# Fitting a minibinder to 4-carboxymuconolactone decarboxylase

A surface that mixes oily and charged side chains poses a chemical problem. Covering nonpolar groups is generally favorable, but covering a charge strips away its water, a cost that a polar partner must repay. The site studied here, on 4-carboxymuconolactone decarboxylase from Burkholderiales, has both kinds of group.

Target sequence: MQDQQFHKGLATRREVMSDEFVDRAFAQATPFTMPIQEHISRNAWGDVWQREGLDRKTRSLVTVAMLTALGKQHELKGHVRGALNNGATVSEIQEVLLHAAVYCGIPASVDAFRTAAEVVDAPAT

Starting minibinder: STDIYSMVLERMEGRIKRAASRLADAIANGAPGSEIRRLKDRLVDAIESYLKVLKKKLELEAQ

Backbone model:
């Protein structure tokens, strides 16, 4: 089976983000959007996230910083939860967002703080 | 492809089993009603998500 990468990607994505997150992504996917869901699971989670050069917590924090810079609030919300799932602290997330303010702009960081607060202040599910 | 849907559904079955087991354990241990309700909601969400993906697979196979 050539899709061992996809299988590993699904498992890792569920471990980092959550079962609910991944299942919702596939449940909401249409025939048009399914290829990007497949690509995400295979090539981000089944490839880059399998590398040992950075641990999962560090990868999650880096991802939070990049999504802050890109202004991708929907994706950021999921990855803030993912970072917490991988052992990042609220303080570490704050530090990443403050760092982003200096290098990526205060407005992007303010927006990211608002998004992250929705996750941090919500009851755990 | 149908292979992707089947692989996704396999993982979703595992989630359903775990959610059902957690609910059963909570009932057996006398957990508070609010916890039981939360665990029921999680089991229902798992089943509903599974059915949505399954329906897509079946629709594609009918084409």
């Amino acid at each position: 089976m050539q899709d061992q990468q996809f299988h590993k990607g699904l498992a890792t994505r569920r471990e980092v983000m959550s079962d609910e997150f991944v299942d919702r992504a596939f449940a909401q996917a249409t025939p048009f959007t399914m290829p990007i869901q497949e690509h995400i699971s295979r090539n981000a989670w089944g490839d880059v996230w399998q590398r040992e050069g950075l641990d999962r917590k560090t990868r999650s924090l880096v991802t939070v910083a990049m999504l802050t810079a890109l202004g991708k609030q929907h994706e950021l919300k999921g990855h803030v939860r993912g970072a917490l799932n991988n052992g990042a602290t609220v303080s570490e997330i704050q530090e990443v967002l403050l760092h982003a303010a200096v290098y990526c702009g205060i407005p992007a960081s303010v927006d990211a703080f608002r998004t992250a607060a929705e996750v941090v202040d919500a009851p755990a599910t | 492809s149908t292979d992707i849907y089947s692989m996704v559904l396999e993982r979703m079955e595992g989630r359903i089993k775990r959610a059902a087991s957690r609910l059963a354990d909570a009932i057996a241990n006398g957990a508070p009603g609010s916890e039981i309700r939360r665990l029921k909601d999680r089991l229902v969400d798992a089943i509903e998500s599974y059915l949505k993906v399954l329906k897509k697979k079946l629709e594609l196979e009918a084409q």

The binder meets the site with two helices. Each step makes one or two replacements in the working design, the best variant so far. All structures and effects are computed, not measured, and rest on how a structure prediction model rates the interface.

## Step 1: M12G and R38E

What happens when binder helix 1 loses a methionine side chain and a charge on helix 2 is reversed?

Result: Predicted affinity is far lower, and the starting design stays. Binder M12 originally rests against target D23, while binder R38 has no lasting contact. The variant cannot be placed reliably. Glycine may cost both packing and helix stability, but its effect is not isolated.

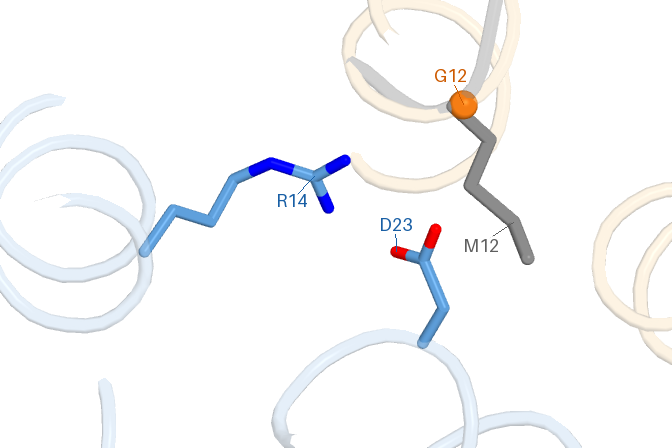
M12G laid onto the earlier pose, with the old side chain gray, the new residue orange and target R14 and D23 blue. Only one of the repeated predictions is pictured each time, with dashes for its possible hydrogen bonds; a bond that most other predictions lack is treated as absent in the text.

## Step 2: M7D and V53Y

How does the binder respond to an aspartate on helix 1 and a tyrosine on helix 2?

Result: The pair is predicted to weaken binding and is dropped. Binder M7 lies against target D3, F6 and H7, and binder V53 against target F26 and A27. The variant's position is uncertain. An acid near target D3, or a ring in valine's space, could be responsible.

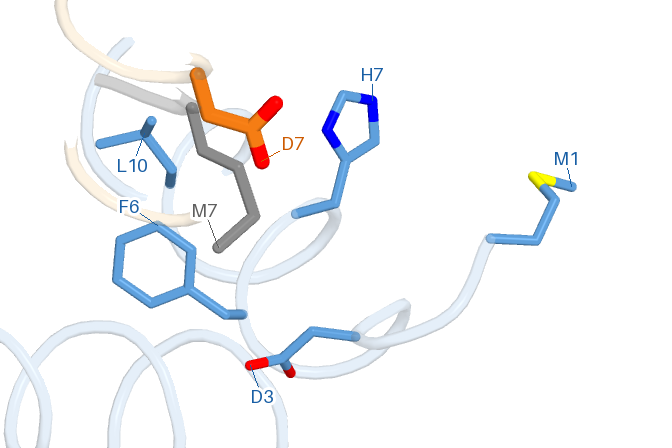
M7D with target M1, D3, F6, H7 and L10.

## Step 3: K52G

What does exchanging a helix 2 lysine for glycine do?

Result: The variant underperforms in silico and is set aside. Binder K52 leans on target A27, and no dependable arrangement emerges without it. Lost packing and a more flexible helix are both plausible causes.

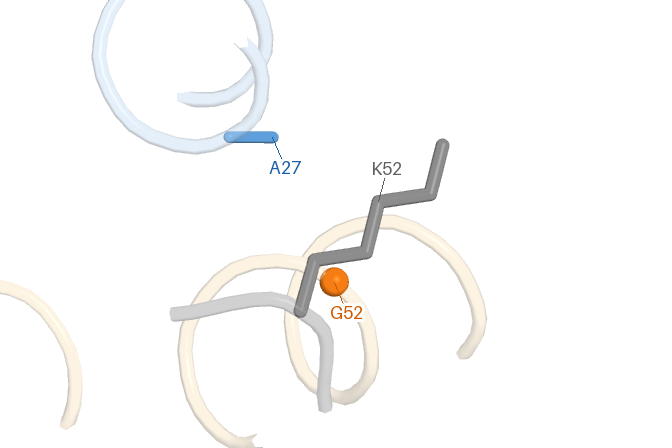
K52G beside target A27.

## Step 4: R11W and R42K

What if one binder arginine becomes tryptophan and another lysine?

Result: The pair is predicted to be tolerated, without gain, and is not kept. On helix 1, W11 preserves arginine's packing against target L10, A11 and R14 but loses the hydrogen bond to the target H7 backbone. On helix 2, K42 only grazes target E20 and T125, where arginine makes a salt bridge and a backbone hydrogen bond, respectively. Neither arginine seems essential.

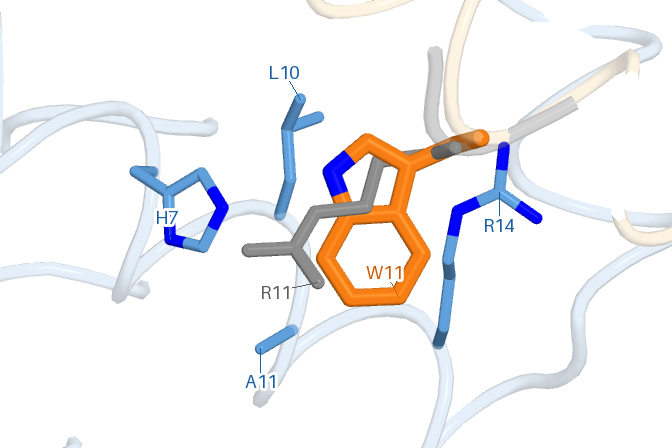
R11W with target H7, L10, A11 and R14.

## Step 5: R11K and S49R

How do lysine at binder position 11 and arginine at 49, on helix 2, fare together?

Result: This is expected to be a much weaker binder, and it is discarded. The original S49 just brushes target D23 and A27, and the variant has no trustworthy placement. Arginine may be too bulky there, though lysine could also disturb binder R11's contacts around target L10.

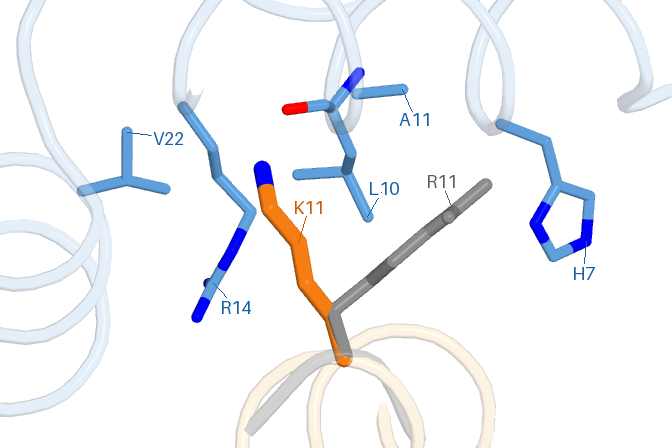
R11K overlaid on the earlier pose, with target H7, L10, A11, R14 and V22.

## Step 6: D45L

What follows when an aspartate on binder helix 2 becomes leucine?

Result: The replacement is predicted to be severely damaging and is dropped. Binder D45 makes only glancing contact with target E20, and the variant's binding mode is unresolved. The contacts do not explain so large a loss.

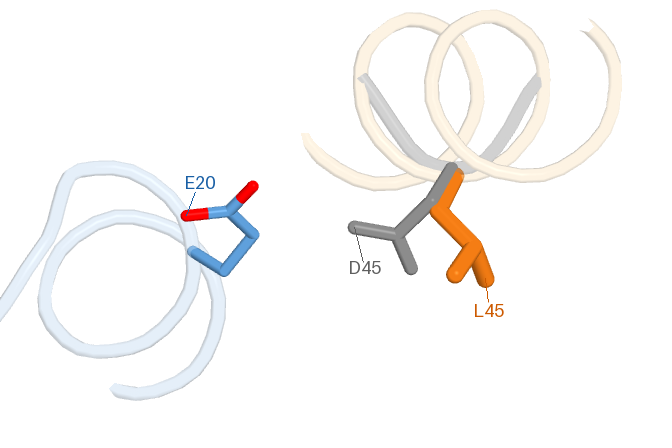
D45L laid onto the earlier pose beside target E20.

## Step 7: Y5F and R15E

What comes of removing a hydroxyl and reversing a charge on binder helix 1?

Result: Predicted affinity is much lower, so neither is kept. Binder Y5 touches target M34, while binder R15 lies against target D19 and E20 and forms salt bridges with E20 and D23. The variant cannot be positioned with confidence. Glutamate is plausibly repelled by these acids, although Y5F may contribute.

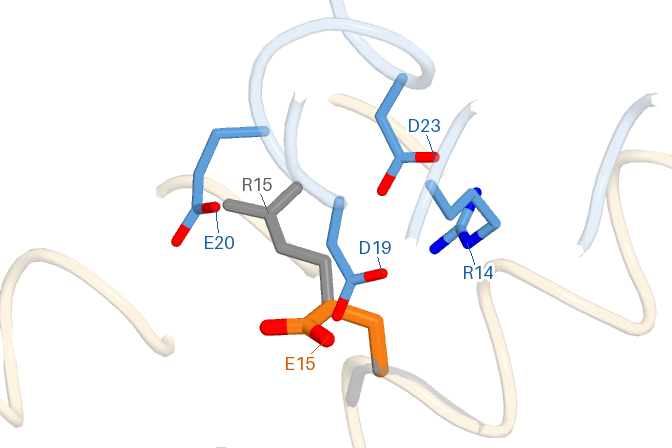
R15E overlaid on the earlier pose, with target R14, D19, E20 and D23.

## Step 8: R15S

How does serine fare at the same binder position, 15?

Result: It is predicted to strengthen binding greatly and enters the working design. S15 gives up the salt bridges, keeps contact with target D19 and hydrogen-bonds to target D23. Binder I4, R42 and S49 gain packing on target M34, T125 and D23, respectively, while binder R11 loses target R14 and binder V53 loses target A27. A small, neutral side chain may let the helices settle better, outweighing the lost salt bridges.

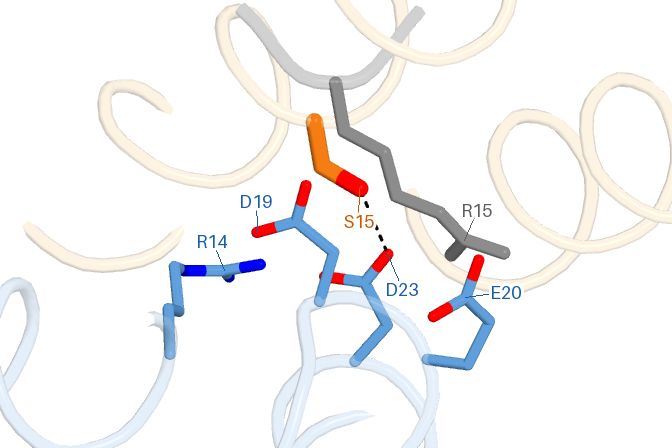
R15S with target R14, D19, E20 and D23.

## Step 9: D45F and K56M

What if two charged residues on binder helix 2 become nonpolar?

Result: The pair outperforms the working design in silico, and both are carried forward. F45 lies against target E20 and R24, whereas D45 has no stable partner in this background. M56 trades lysine's hydrogen bonds to the target A27 and A29 backbone for packing on the target loop at A29, T30 and P31. Binder I4 loses target M34.

Added packing probably helps, but neither replacement earns sole credit. Given D45L, being nonpolar does not by itself make a residue suit position 45.

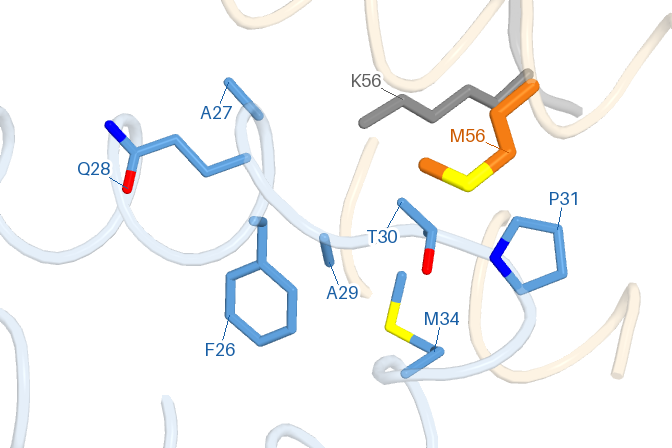
K56M with target F26, A27, Q28, A29, T30, P31 and M34.

## Step 10: S49W

What does tryptophan do in place of the binder's serine at 49?

Result: It is predicted to be damaging, so serine stays. S49 touches target D23, and W49 also reaches target E20, R24 and A27. Binder S15 and V53 gain contacts too, but binder F45 loses target E20 and R24, and binder M7 loses target D3. The large ring appears to displace its neighbor one helical turn away.

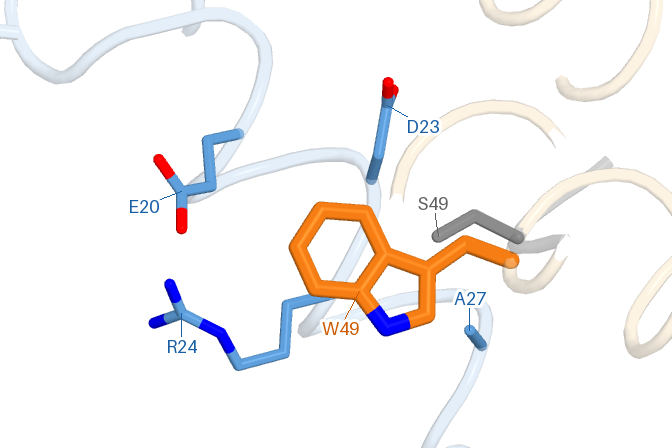
S49W with target E20, D23, R24 and A27.

## Step 11: M12H and S49M

How does the binder fare with histidine at 12 and methionine at 49?

Result: The variant underperforms by a wide margin in silico and is set aside. Both positions keep their packing on target D23. H12 adds a hydrogen bond to it, and M49 extends to target A27. Binder I4 and V53 also regain contacts. These gains leave the loss unexplained, a reminder that more contact need not mean a better design.

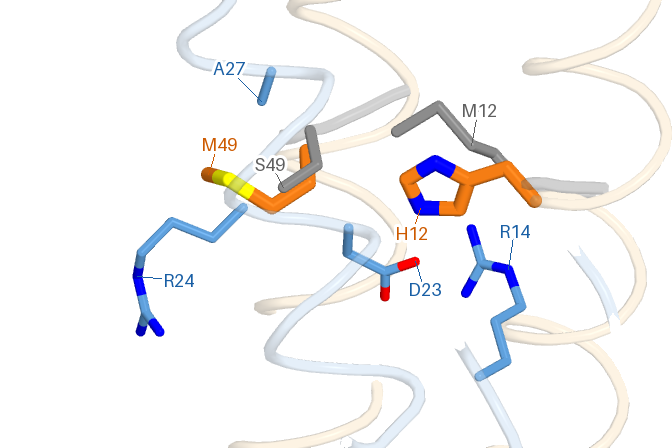
S49M and M12H with target R14, D23, R24 and A27.

## Step 12: D3E and R11D

What is the effect of lengthening one acid on binder helix 1 and introducing another?

Result: The pair is predicted to be advantageous and joins the working design. Binder D11 loses the hydrogen bond to the target H7 backbone but keeps target L10 and forms a salt bridge with target R14. Binder S15 also hydrogen-bonds to that arginine, and binder I4 regains target M34. Binder position 3 makes no consistent contact either way, so the new charge pair is the likelier cause, though it is not tested alone.

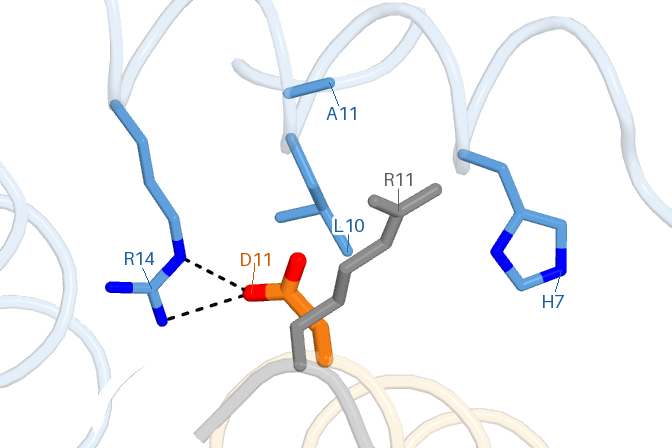
R11D with target H7, L10, A11 and R14.

## Step 13: S49A

What happens when binder S49 loses its hydroxyl?

Result: Predicted affinity is essentially unchanged, and serine stays. Alanine sits against target D23 as serine does, suggesting that small size matters more here than hydrogen bonding.

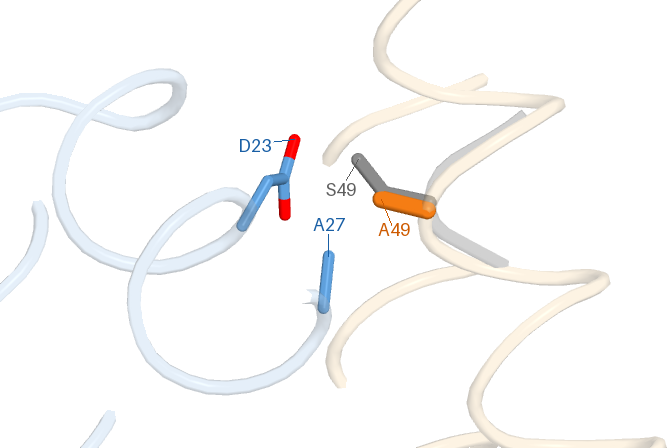
S49A beside target D23 and A27.

## Step 14: M7Y and R42K

What do tyrosine at binder position 7 and lysine at 42 bring?

Result: The variant performs about equally in silico and is not adopted. Y7 keeps target F6 and H7 and adds target D3. K42 touches target T125, giving up arginine's contacts with target D19, E20 and D23 but also escaping the like charge of target R14. Binder S15 and M56 lose some contacts. Gains and losses may cancel.

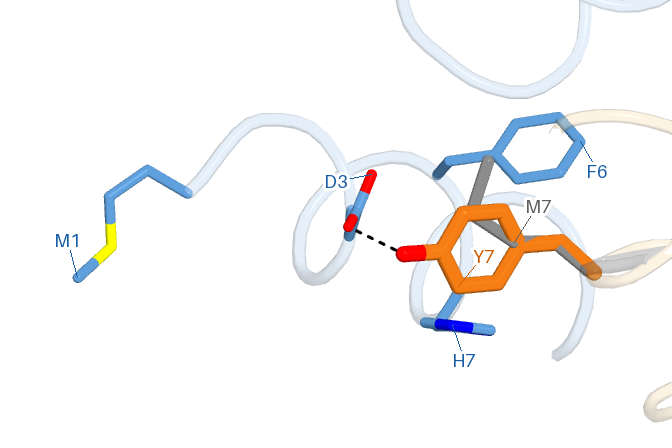
M7Y with target M1, D3, F6 and H7.

## Step 15: R18K

How does lysine compare with arginine at position 18 of binder helix 1?

Result: It is predicted to be tolerated, with no advantage, so arginine remains. Both form a salt bridge with target D19, which may be what matters. Lysine avoids the close approach to target R14, while binder S15 and M56 lose some packing.

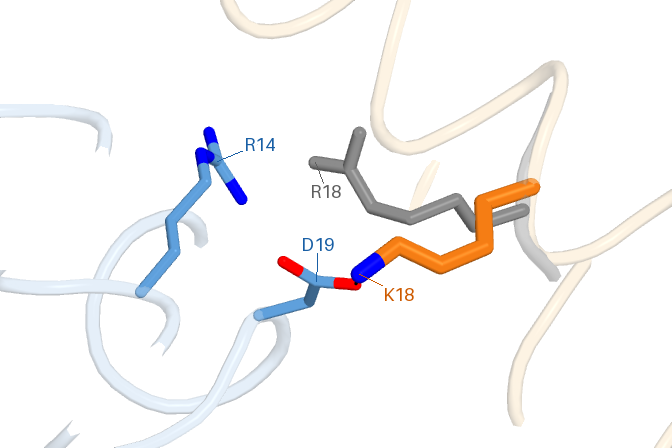
R18K with target R14 and D19.

## Step 16: R42K and M56Q

What if lysine at 42 is paired with glutamine at 56 on binder helix 2?

Result: Predicted binding stays about level, and the working design stands. K42 exchanges arginine's contacts for a salt bridge with target E20 and a hydrogen bond to the target T125 backbone. Q56 replaces methionine's loop packing with a hydrogen bond to the target A29 backbone, so the loop seems to accept either kind of partner.

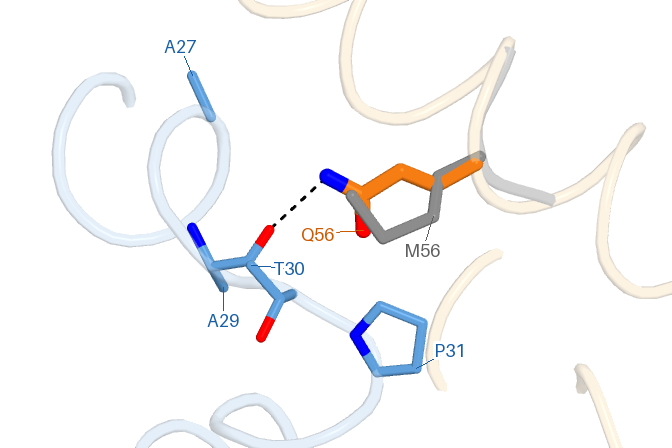
M56Q with target A27, A29, T30 and P31.

## What the target wants

The best design in the series carries D3E, R11D, R15S, D45F and K56M, and is expected to be a much stronger binder than the start.

Final sequence: STEIYSMVLEDMEGSIKRAASRLADAIANGAPGSEIRRLKDRLVFAIESYLKVLKMKLELEAQ

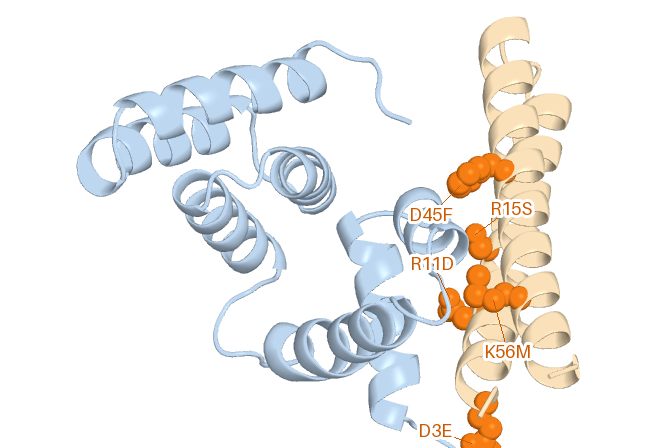
The final complex, with the target pale blue, the binder pale orange and side chains that differ from the start as orange spheres.

The predictions favor nonpolar cover for target F6, F26 and M34, supplied by binder I4, Y5, M7, V8 and V53. Binder K52 rests on target A27, and binder M56 and L60 meet the target loop around P31, although glutamine also appears acceptable at 56. Binder F45, favored together with M56, lies across target E20, D23 and R24.

At the charged patch, the clearest predicted preference is serine at binder position 15, hydrogen-bonding to target R14 and D23. An acid at binder position 11 suits target R14. Binder R18, R22 and R42 pair with target D19 or D23, and lysine is tolerated at 18 and 42. Binder position 49 does best with a small residue, serine or alanine.

The predictions argue against glycine at binder position 52, leucine at 45 in the starting background, and tryptophan at 49. On the less certain evidence of paired replacements, they also disfavor other long side chains at 49, acids at 7 or 15, tyrosine at 53, and glycine or histidine in place of binder M12.